Mutating a nanobody against a cyanobacterial DUF721 protein

The target is a DUF721 domain-containing protein from an unclassified member of the Cyanobacteriota.

Target sequence: MTQRRAKQSQLSALGAILPQVVASLSLDERVQDMGIMNRFAELVDPVFSGWVEPRRLRLLRHKRVLDVVVANATVKTEFQFHCHQLLSQLNSRLIADGLDARFRVDDIRLQVGSLQATVG

Starting nanobody, numbered sequentially along the chain rather than by an antibody scheme: QVQLQESGGGLVQPGGSLRLSCAASGTIISLSILGWYRQAPGKERELVASILRAGLAKYAESVEGRFTISRDNVKNTLYLQMNSLKPEDTAMYYCRDVRTDSWGQGTQVTVSS

The two are predicted to dock like this:
């Protein structure tokens, strides 16, 4: 009885721990993504301030894609020219900061859209 | 190699106007994002105005409506028209070619009675 109760209690504790571990990993990813987007914002030249906003990181077919909203088509065209260099600079910064290779950003995708003042 | 030379600064009364010029060589300014920056003594350098390759301009809030950035692609020269000048506009003004991260030596603007 005691052995069975102890074994069943261990399985119940494991079942309770697994959702907590999943929640903790999800929170850690969100914190890292916010930190990565903050580093991106720091690397963007001030001439684009107020016209370019990182929105989210997504996983697409094993690629980590940074979605970036830009104010209009003119800014999109201009900023696209800088994206390759910015991506390289961002990933170099992440390496220097000691982030695991799994957090590296593979691509930047630009979309014209409404910018949010709350990040301001 | 890129060289940027500012001119047109000087002493002016409040409410007056100045036009700054930045003559560029070693670069084609129509292919660059360009900016005017200023630095007052004891303060950080700040962006005053910028112009994208397609001609879209942006201004610091403190100068919007009073300053106009423009360029002459034939003369390869960037301009800053400064109207309704205030004592707080007193600073060393610099032009920058963002593509090459090149800076001029600066021109002093002093607004005082």
């Amino acid at each position: 009885m005691t052995q069975r109760r102890a074994k069943q209690s261990q399985l119940s504790a494991l079942g309770a721990i697994l959702p907590q571990v999943v929640a903790s990993l999800s929170l850690d990813e969100r914190v890292q993504d916010m930190g990565i987007m903050n580093r991106f914002a720091e690397l963007v030249d001030p001439v684009f301030s107020g016209w370019v906003e990182p929105r989210r990181l997504r996983l697409l077919r094993h690629k980590r894609v940074l979605d970036v909203v830009v104010a209009n088509a003119t800014v999109k065209t201009e900023f696209q020219f800088h994206c390759h260099q910015l991506l390289s600079q961002l990933n170099s910064r992440l390496i220097a900061d000691g982030l695991d290779a799994r957090f590296r950003v593979d691509d930047i995708r630009l979309q014209v859209g409404s910018l949010q003042a709350t990040v301001g | 190699q890129v060289q940027l030379q500012e001119s047109g600064g000087g002493l002016v009364q409040p409410g007056g106007s100045l036009r700054l010029s930045c003559a560029a060589s070693g670069t084609i300014i129509s292919l660059s994002i360009l900016g005017w920056y200023r630095q007052a003594p004891g303060k950080e350098r700040e962006l005053v105005a910028s112009i994208l390759r397609a001609g879209l301009a942006k201004y610091a809030e403190s100068v919007e409506g009073r300053f106009t950035i423009s360029r002459d692609n034939v003369k390869n020269t960037l301009y800053l028209q400064m109207n309704s000048l205030k004592p707080e506009d007193t600073a060393m003004y610099y032009c920058r070619d963002v593509r090459t991260d090149s800076w001029g030596q600066g021109t002093q603007v002093t607004v005082s009675s």

All structures and binding outcomes here are predictions from computed models of the complex, not measurements.

Trial 1 makes the mutation L52A in the nanobody's CDR2 loop, and the variant is predicted to bind worse. In the starting design, L52 rests against the target's W51 and E78. With alanine, the model finds no reliable binding arrangement, so there are no new contacts to read. A lone methyl group probably leaves uncovered the tryptophan surface that leucine buries.

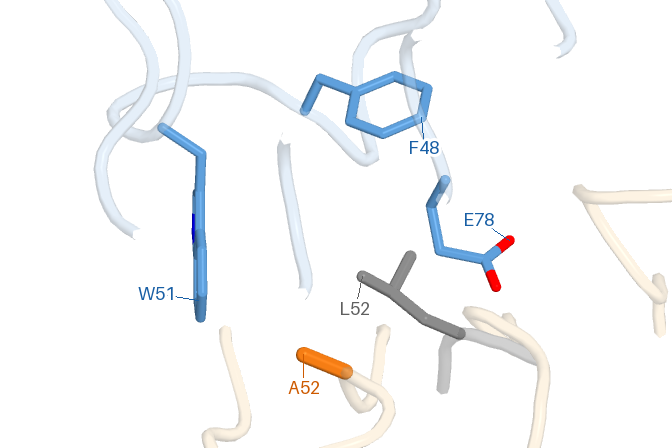
L52A near the target's F48, W51 and E78, with the old side chain gray, the new one orange and target residues blue. The close-ups each come from a single predicted structure, whose polar contacts are dashed; the text follows the consensus of the predictions, so the two can differ.

Trial 2, R96I in CDR3, is disfavored by the calculation. The nanobody's R96 forms a salt bridge with D45 in a target loop. Isoleucine has neither the charge nor the reach to replace it, and the variant cannot be placed with confidence. The ion pair likely helps anchor the binder.

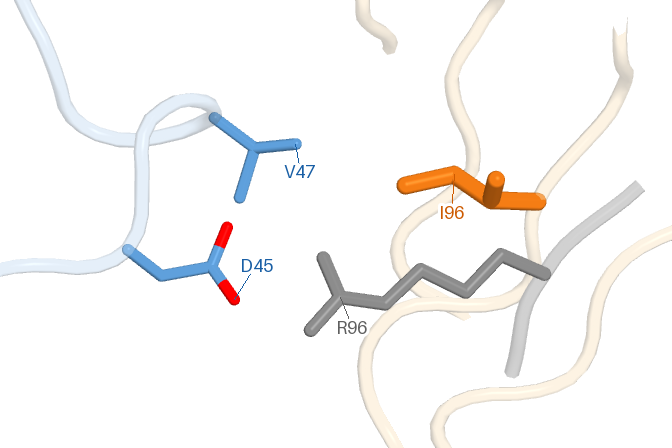
R96I with the target's D45 and V47.

Trial 3 combines S50Y+R53S in CDR2, and the modelled interface deteriorates. The binder's S50 lies against the target's V47, while R53 touches the target's E78 and F81 and forms a salt bridge with the glutamate. The variant has no dependable pose. Tyrosine may crowd the valine, or serine may give up too much of arginine's contact; a paired change cannot tell us which.

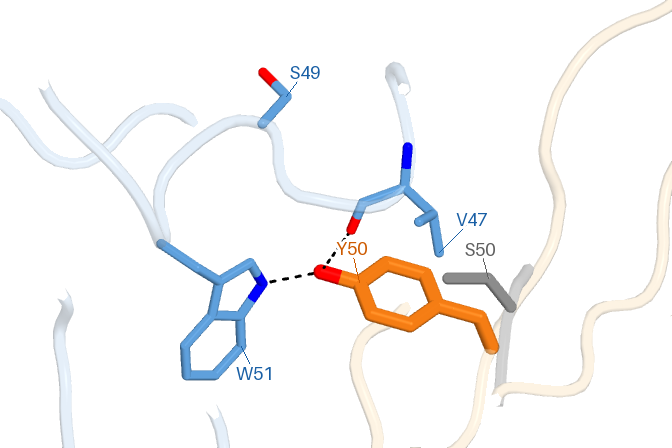
S50Y beside the target's V47, S49 and W51.

With L56R in CDR2, trial 4 is predicted to bind worse. The original leucine sits against the target's W51 and T74. Arginine brings a long, positively charged side chain that may be hard to accommodate there, though the model leaves the complex too uncertain to show a specific conflict.

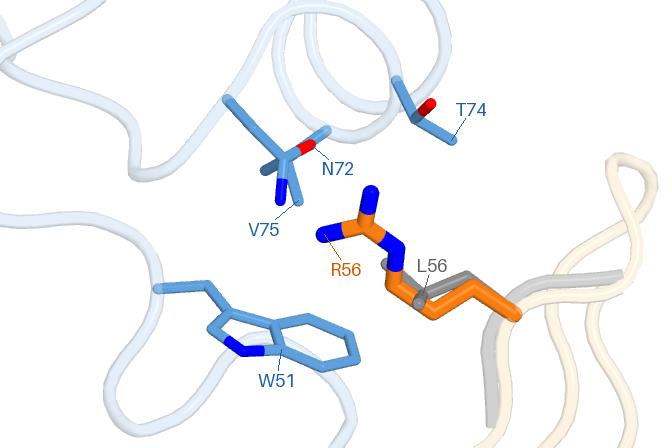
L56R laid onto the earlier design's pose, with the target's W51, N72, T74 and V75.

Trial 5 introduces L52R, which the calculation disfavors. One might expect arginine to pair with the target's E78, since L52 already touches it, but no convincing complex emerges. The leucine also covers the target's W51, and a compact nonpolar group seems to suit that space better. A nearby opposite charge does not guarantee a useful salt bridge.

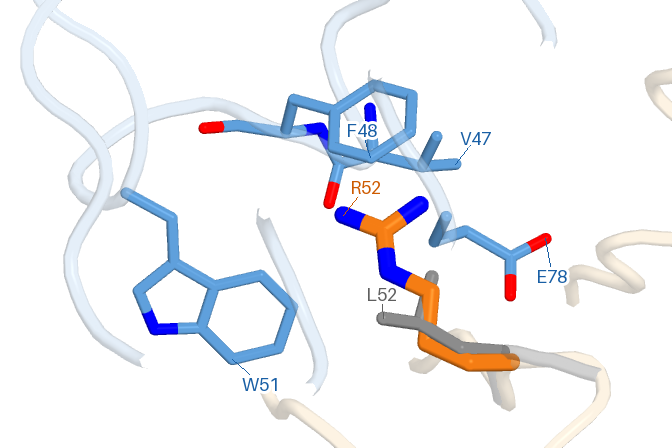
L52R superposed on the earlier design's pose, among the target's V47, F48, W51 and E78.

The modelled interface deteriorates in trial 6, S50M+A54L. Both mutations enlarge small CDR2 residues: S50 contacts the target's V47, and A54 only grazes the target's T74 and E78. Larger nonpolar groups can bury more surface if they have room, but here the binding arrangement becomes uncertain. Either substitution could be responsible.

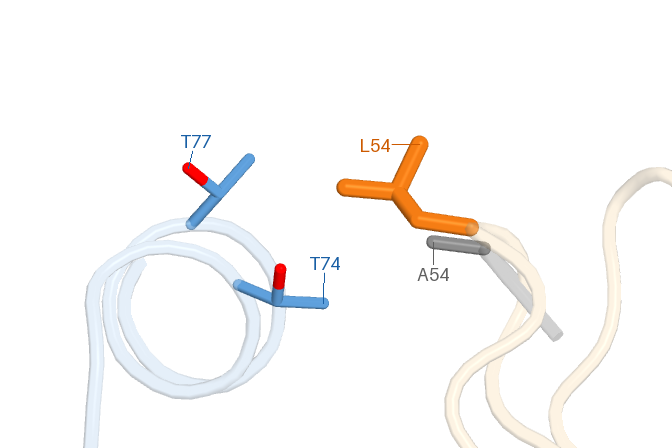
A54L next to the target's T74 and T77.

Trial 7 tests L56F, and predicted binding is worse. Phenylalanine keeps the hydrophobic character of the leucine that meets the target's W51 and T74, yet the variant finds no secure placement. A rigid, flat ring may fit this spot poorly, even with a tryptophan nearby to pack against.

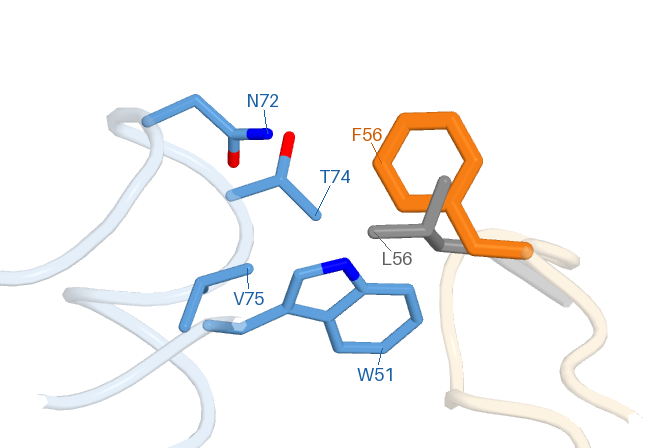
L56F with the target's W51, N72, T74 and V75.

In trial 8, S50F+L56E is disfavored. A ring replaces the small serine beside the target's V47, and a carboxylate replaces the leucine on the target's W51 and T74. No trustworthy pose results. Crowding at the first site and the cost of removing water from a charge at the second are both plausible, and the trial does not separate them.

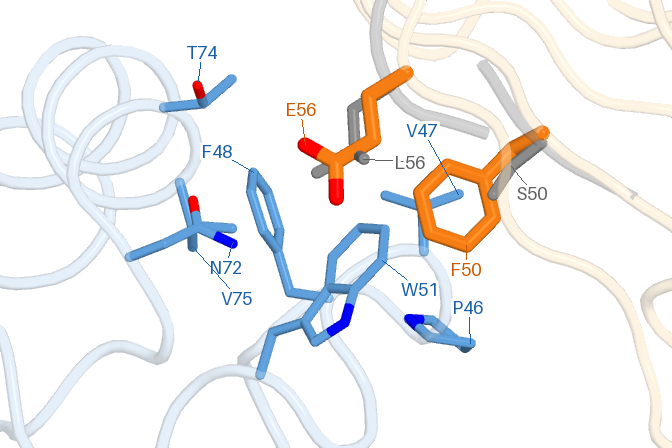
S50F+L56E laid onto the earlier design's pose, with the target's P46, V47, F48, W51, N72, T74 and V75.

Trial 9 pairs R53Y in CDR2 with V98A in CDR3, and the nanobody is predicted to bind worse. Tyrosine could in principle pack on the target's F81 as R53 does, but it cannot keep the salt bridge to the target's E78. Alanine trims a valine that only brushes the target's D45 and V47. The lost charge is a reasonable suspect, although an unresolved pose and a second mutation leave the cause open.

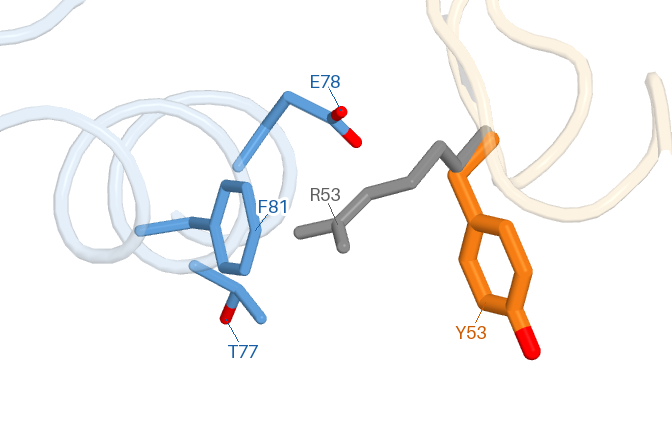
R53Y placed on the earlier design's pose, near the target's T77, E78 and F81.

Trial 10 makes I33M+A54K, and the modelled interface deteriorates. I33, in CDR1, nestles against the target's V47, F48 and E78. Methionine exchanges its branched shape for a flexible chain, while lysine adds length and charge at binder position 54, close to the target's T74 and E78. The model cannot settle on a complex, and neither mutation can be blamed individually.

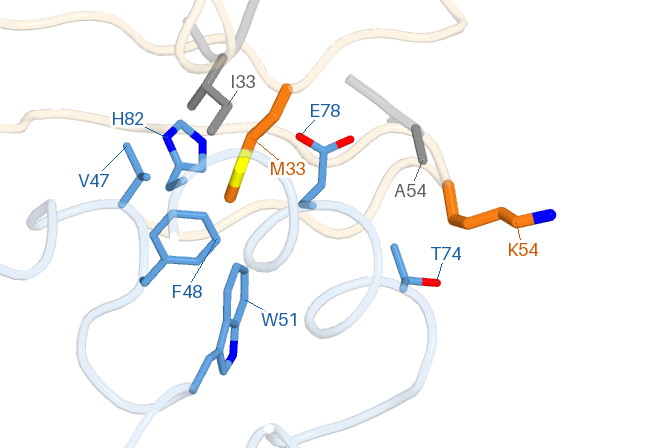
I33M+A54K with the target's V47, F48, W51, T74, E78 and H82.

The calculation disfavors L52Y+V98Y in trial 11. One tyrosine replaces the leucine on the target's W51 and E78, and the other replaces the valine at the edge of the target's D45 and V47. The variant lacks a credible pose. Two large rings may simply be more than these sites can hold.

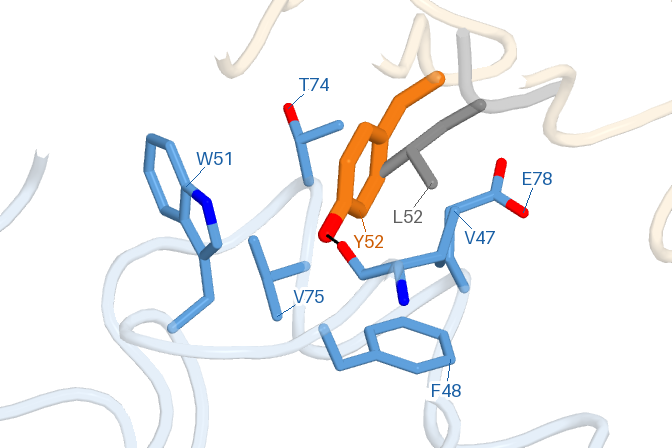
L52Y among the target's V47, F48, W51, T74, V75 and E78.

Trial 12, L52I, is predicted to bind worse. Isoleucine matches leucine in size and is similarly hydrophobic, but branches one carbon nearer the backbone. Even this conservative change leaves no reliable arrangement in place of leucine's contacts with the target's W51 and E78. Taken with the alanine and arginine results, it suggests that binder position 52 depends on leucine's particular shape.

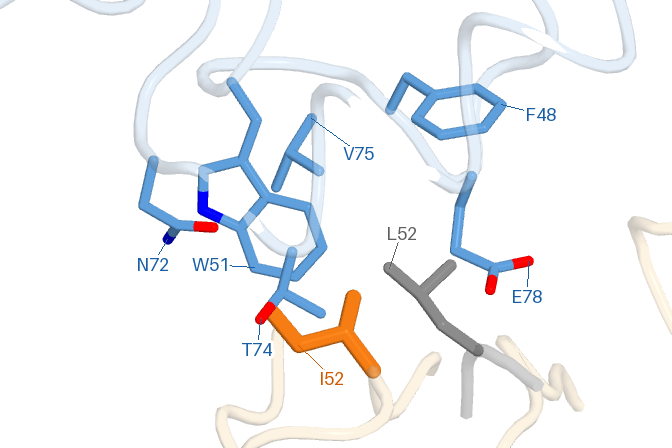
L52I surrounded by the target's F48, W51, N72, T74, V75 and E78.

Trial 13 makes S32G in CDR1, and the modelled interface improves. The serine has no consistent target contact, and the glycine only just reaches the target's E78, so the notable changes lie elsewhere. The binder's R99, in CDR3, gains a salt bridge to E78 and packs against the target's F81. The binder's L52 picks up the target's T74, while both L52 and R53 stop packing on E78. Removing the serine side chain may let the loops settle differently around this target helix. The S32G variant becomes the working design.

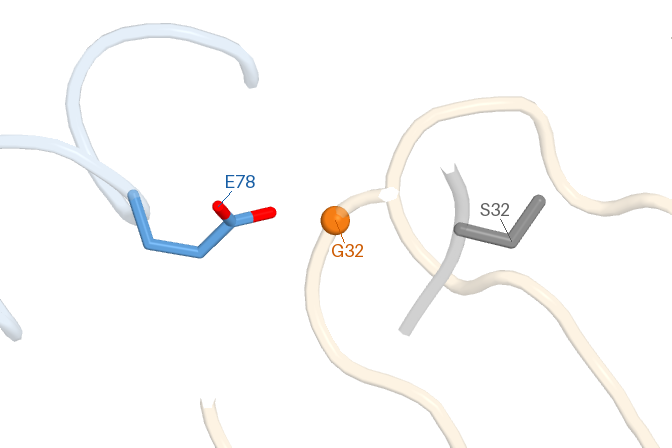
S32G beside the target's E78.

Trial 14 adds L56D to the working design and is disfavored. Leucine's packing on the target's W51 gives way to faint aspartate contacts with W51 and the target's N72. The binder's L47, in the framework, gains contact with the target's P46, and L52 with the target's V75. However, the binder's I33 leaves the target's V47, and K58 loses a hydrogen bond to that valine's backbone. In this setting, the aspartate appears to give up nonpolar contact without finding a firm polar partner.

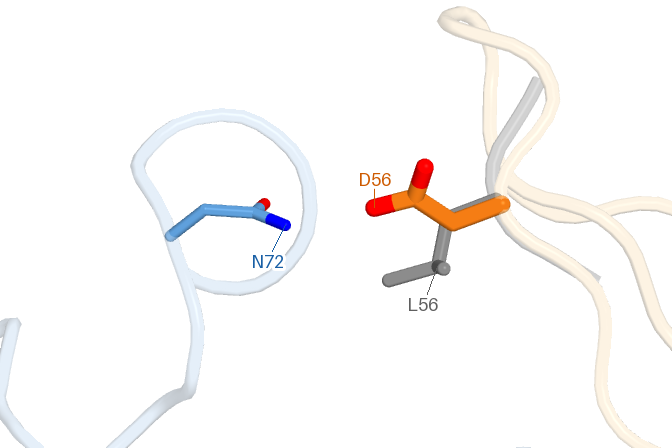
L56D near the target's N72, with the old binder laid onto the new pose.

With G32Y+I33W, trial 15 is predicted to bind far worse. In the working design, G32 skims the target's E78, while I33 contacts the target's V47, F48 and E78 and hydrogen-bonds to the glutamate through its backbone. With two large aromatics side by side, no confident complex remains. CDR1 probably lies too close to the target for this much bulk, though the share of each mutation is unknown.

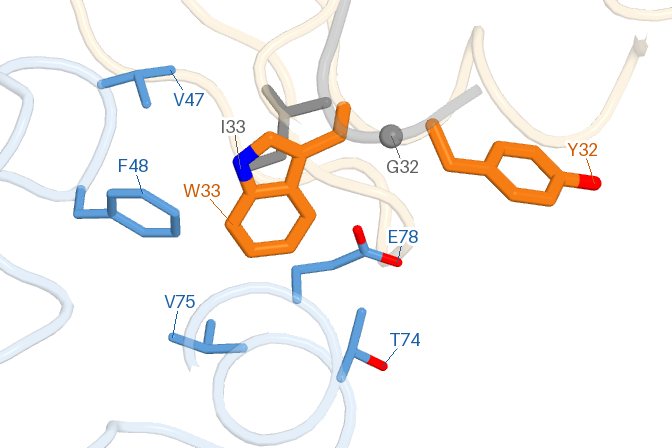
G32Y+I33W facing the target's V47, F48, T74, V75 and E78.

Trial 16 combines S50R+L56D, and the calculation favors it. Where the binder's S50 scarcely meets the target's V47, R50 packs along V47 and W51 and hydrogen-bonds to the target backbone at V47 and S49. D56 gives up leucine's packing on W51 but now hydrogen-bonds to the target's N72. The binder's K58, in CDR2, loses its hydrogen bonds to the same two backbone sites and comes to rest on the target's G50. The binder's L52 gains the target's V75, and I33 loses V47.

Since L56D alone is disfavored on the same background, the arginine is what turns the result around, although it is never tested without the aspartate. Its chain can cover nonpolar surface while its tip donates hydrogen bonds to backbone carbonyls. That combination may explain the contrast with the earlier pairs carrying tyrosine, methionine or phenylalanine at position 50. Both mutations join S32G in the working design.

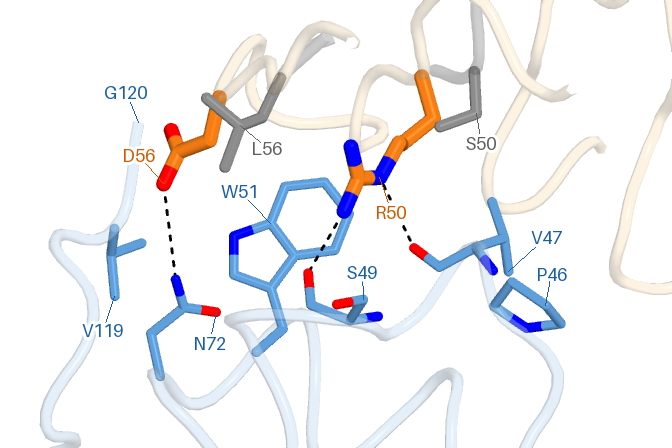
S50R+L56D with the target's P46, V47, S49, W51, N72, V119 and G120.

In trial 17, G32P is predicted to bind better. Proline turns glycine's marginal touch on the target's E78 into real packing, even as the binder's L52 loses the target's T74 and R99 loses the target's F81. The ring supplies a compact nonpolar surface and may hold CDR1 in a suitable shape. Both glycine and proline have unusual backbone preferences, so loop conformation could be the common thread at this position. P32 is carried forward.

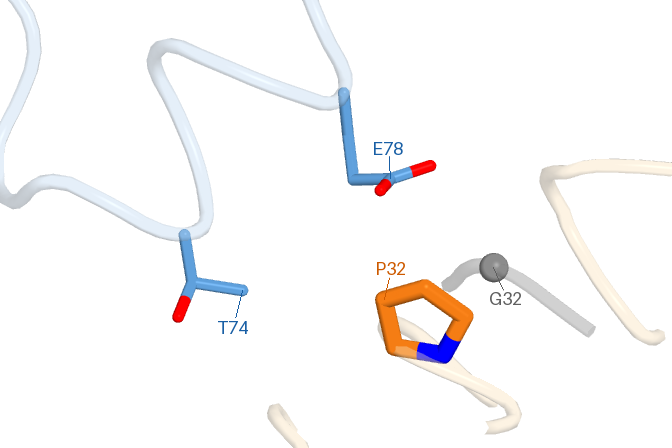
G32P with the target's T74 and E78.

Trial 18 makes K58M, and the modelled interface deteriorates sharply. Methionine packs on the target's G50 and W51 just as lysine does, and the binder's V98 even gains contact with the target's F48. These contacts do not explain the loss. Lysine's positive charge may matter, perhaps by balancing the binder's nearby D56, but that is conjecture. The working design keeps K58.

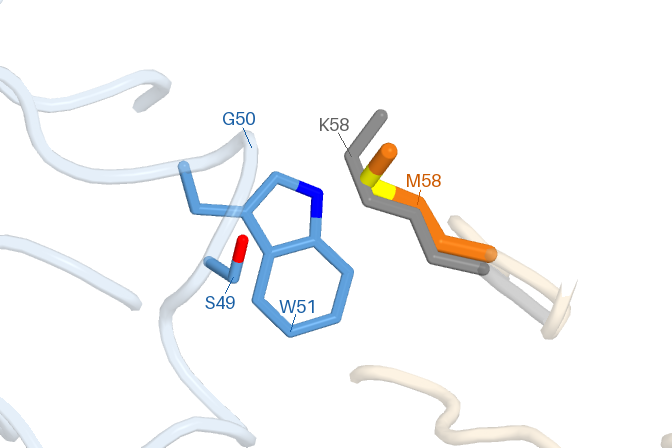
K58M alongside the target's S49, G50 and W51.

The best design overall is the one from trial 17, which differs from the start by S32P+S50R+L56D. It is predicted to bind far better than the starting nanobody, with moderate confidence in the modelled interface.

Final sequence: QVQLQESGGGLVQPGGSLRLSCAASGTIISLPILGWYRQAPGKERELVARILRAGDAKYAESVEGRFTISRDNVKNTLYLQMNSLKPEDTAMYYCRDVRTDSWGQGTQVTVSS

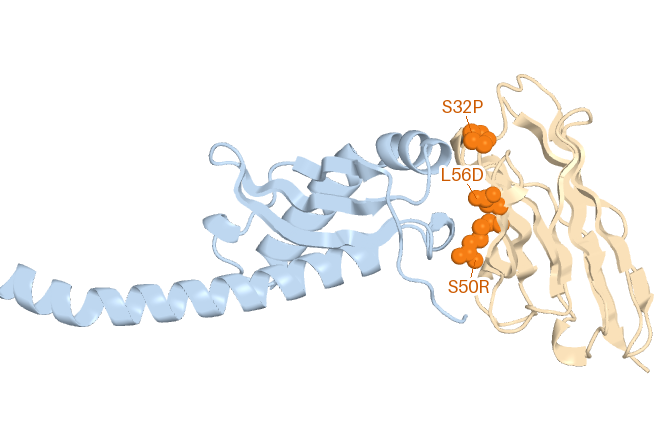
The whole final complex, with the target pale blue, the binder pale orange and side chains that differ from the start as orange spheres.

Against this target, the predictions favor closely fitted nonpolar contacts flanked by positive charges. The binder's L52 covers the target's W51 and V75, and every replacement tried there is disfavored. The binder's I33 meets the target's F48 and E78, with L47 on the target's P46 and V98 on its V47. At binder position 32, proline is preferred, with glycine also ahead of serine.

The target's acidic D45 and E78 are met by arginines at binder positions 96 and 99. The target's stretch from V47 to W51 is best served by R50, which both packs and donates hydrogen bonds to the backbone, and by lysine at binder position 58. Aspartate at binder position 56 is favored only in company with R50, and it is not among the main contacts of the final model.

The calculations argue against removing the charge at binder position 58 or 96, reshaping L52, or putting arginine or phenylalanine at 56. They also discourage adding aromatic bulk at 32, 33, 50 or 98 and replacing R53, although that evidence comes entirely from paired mutations.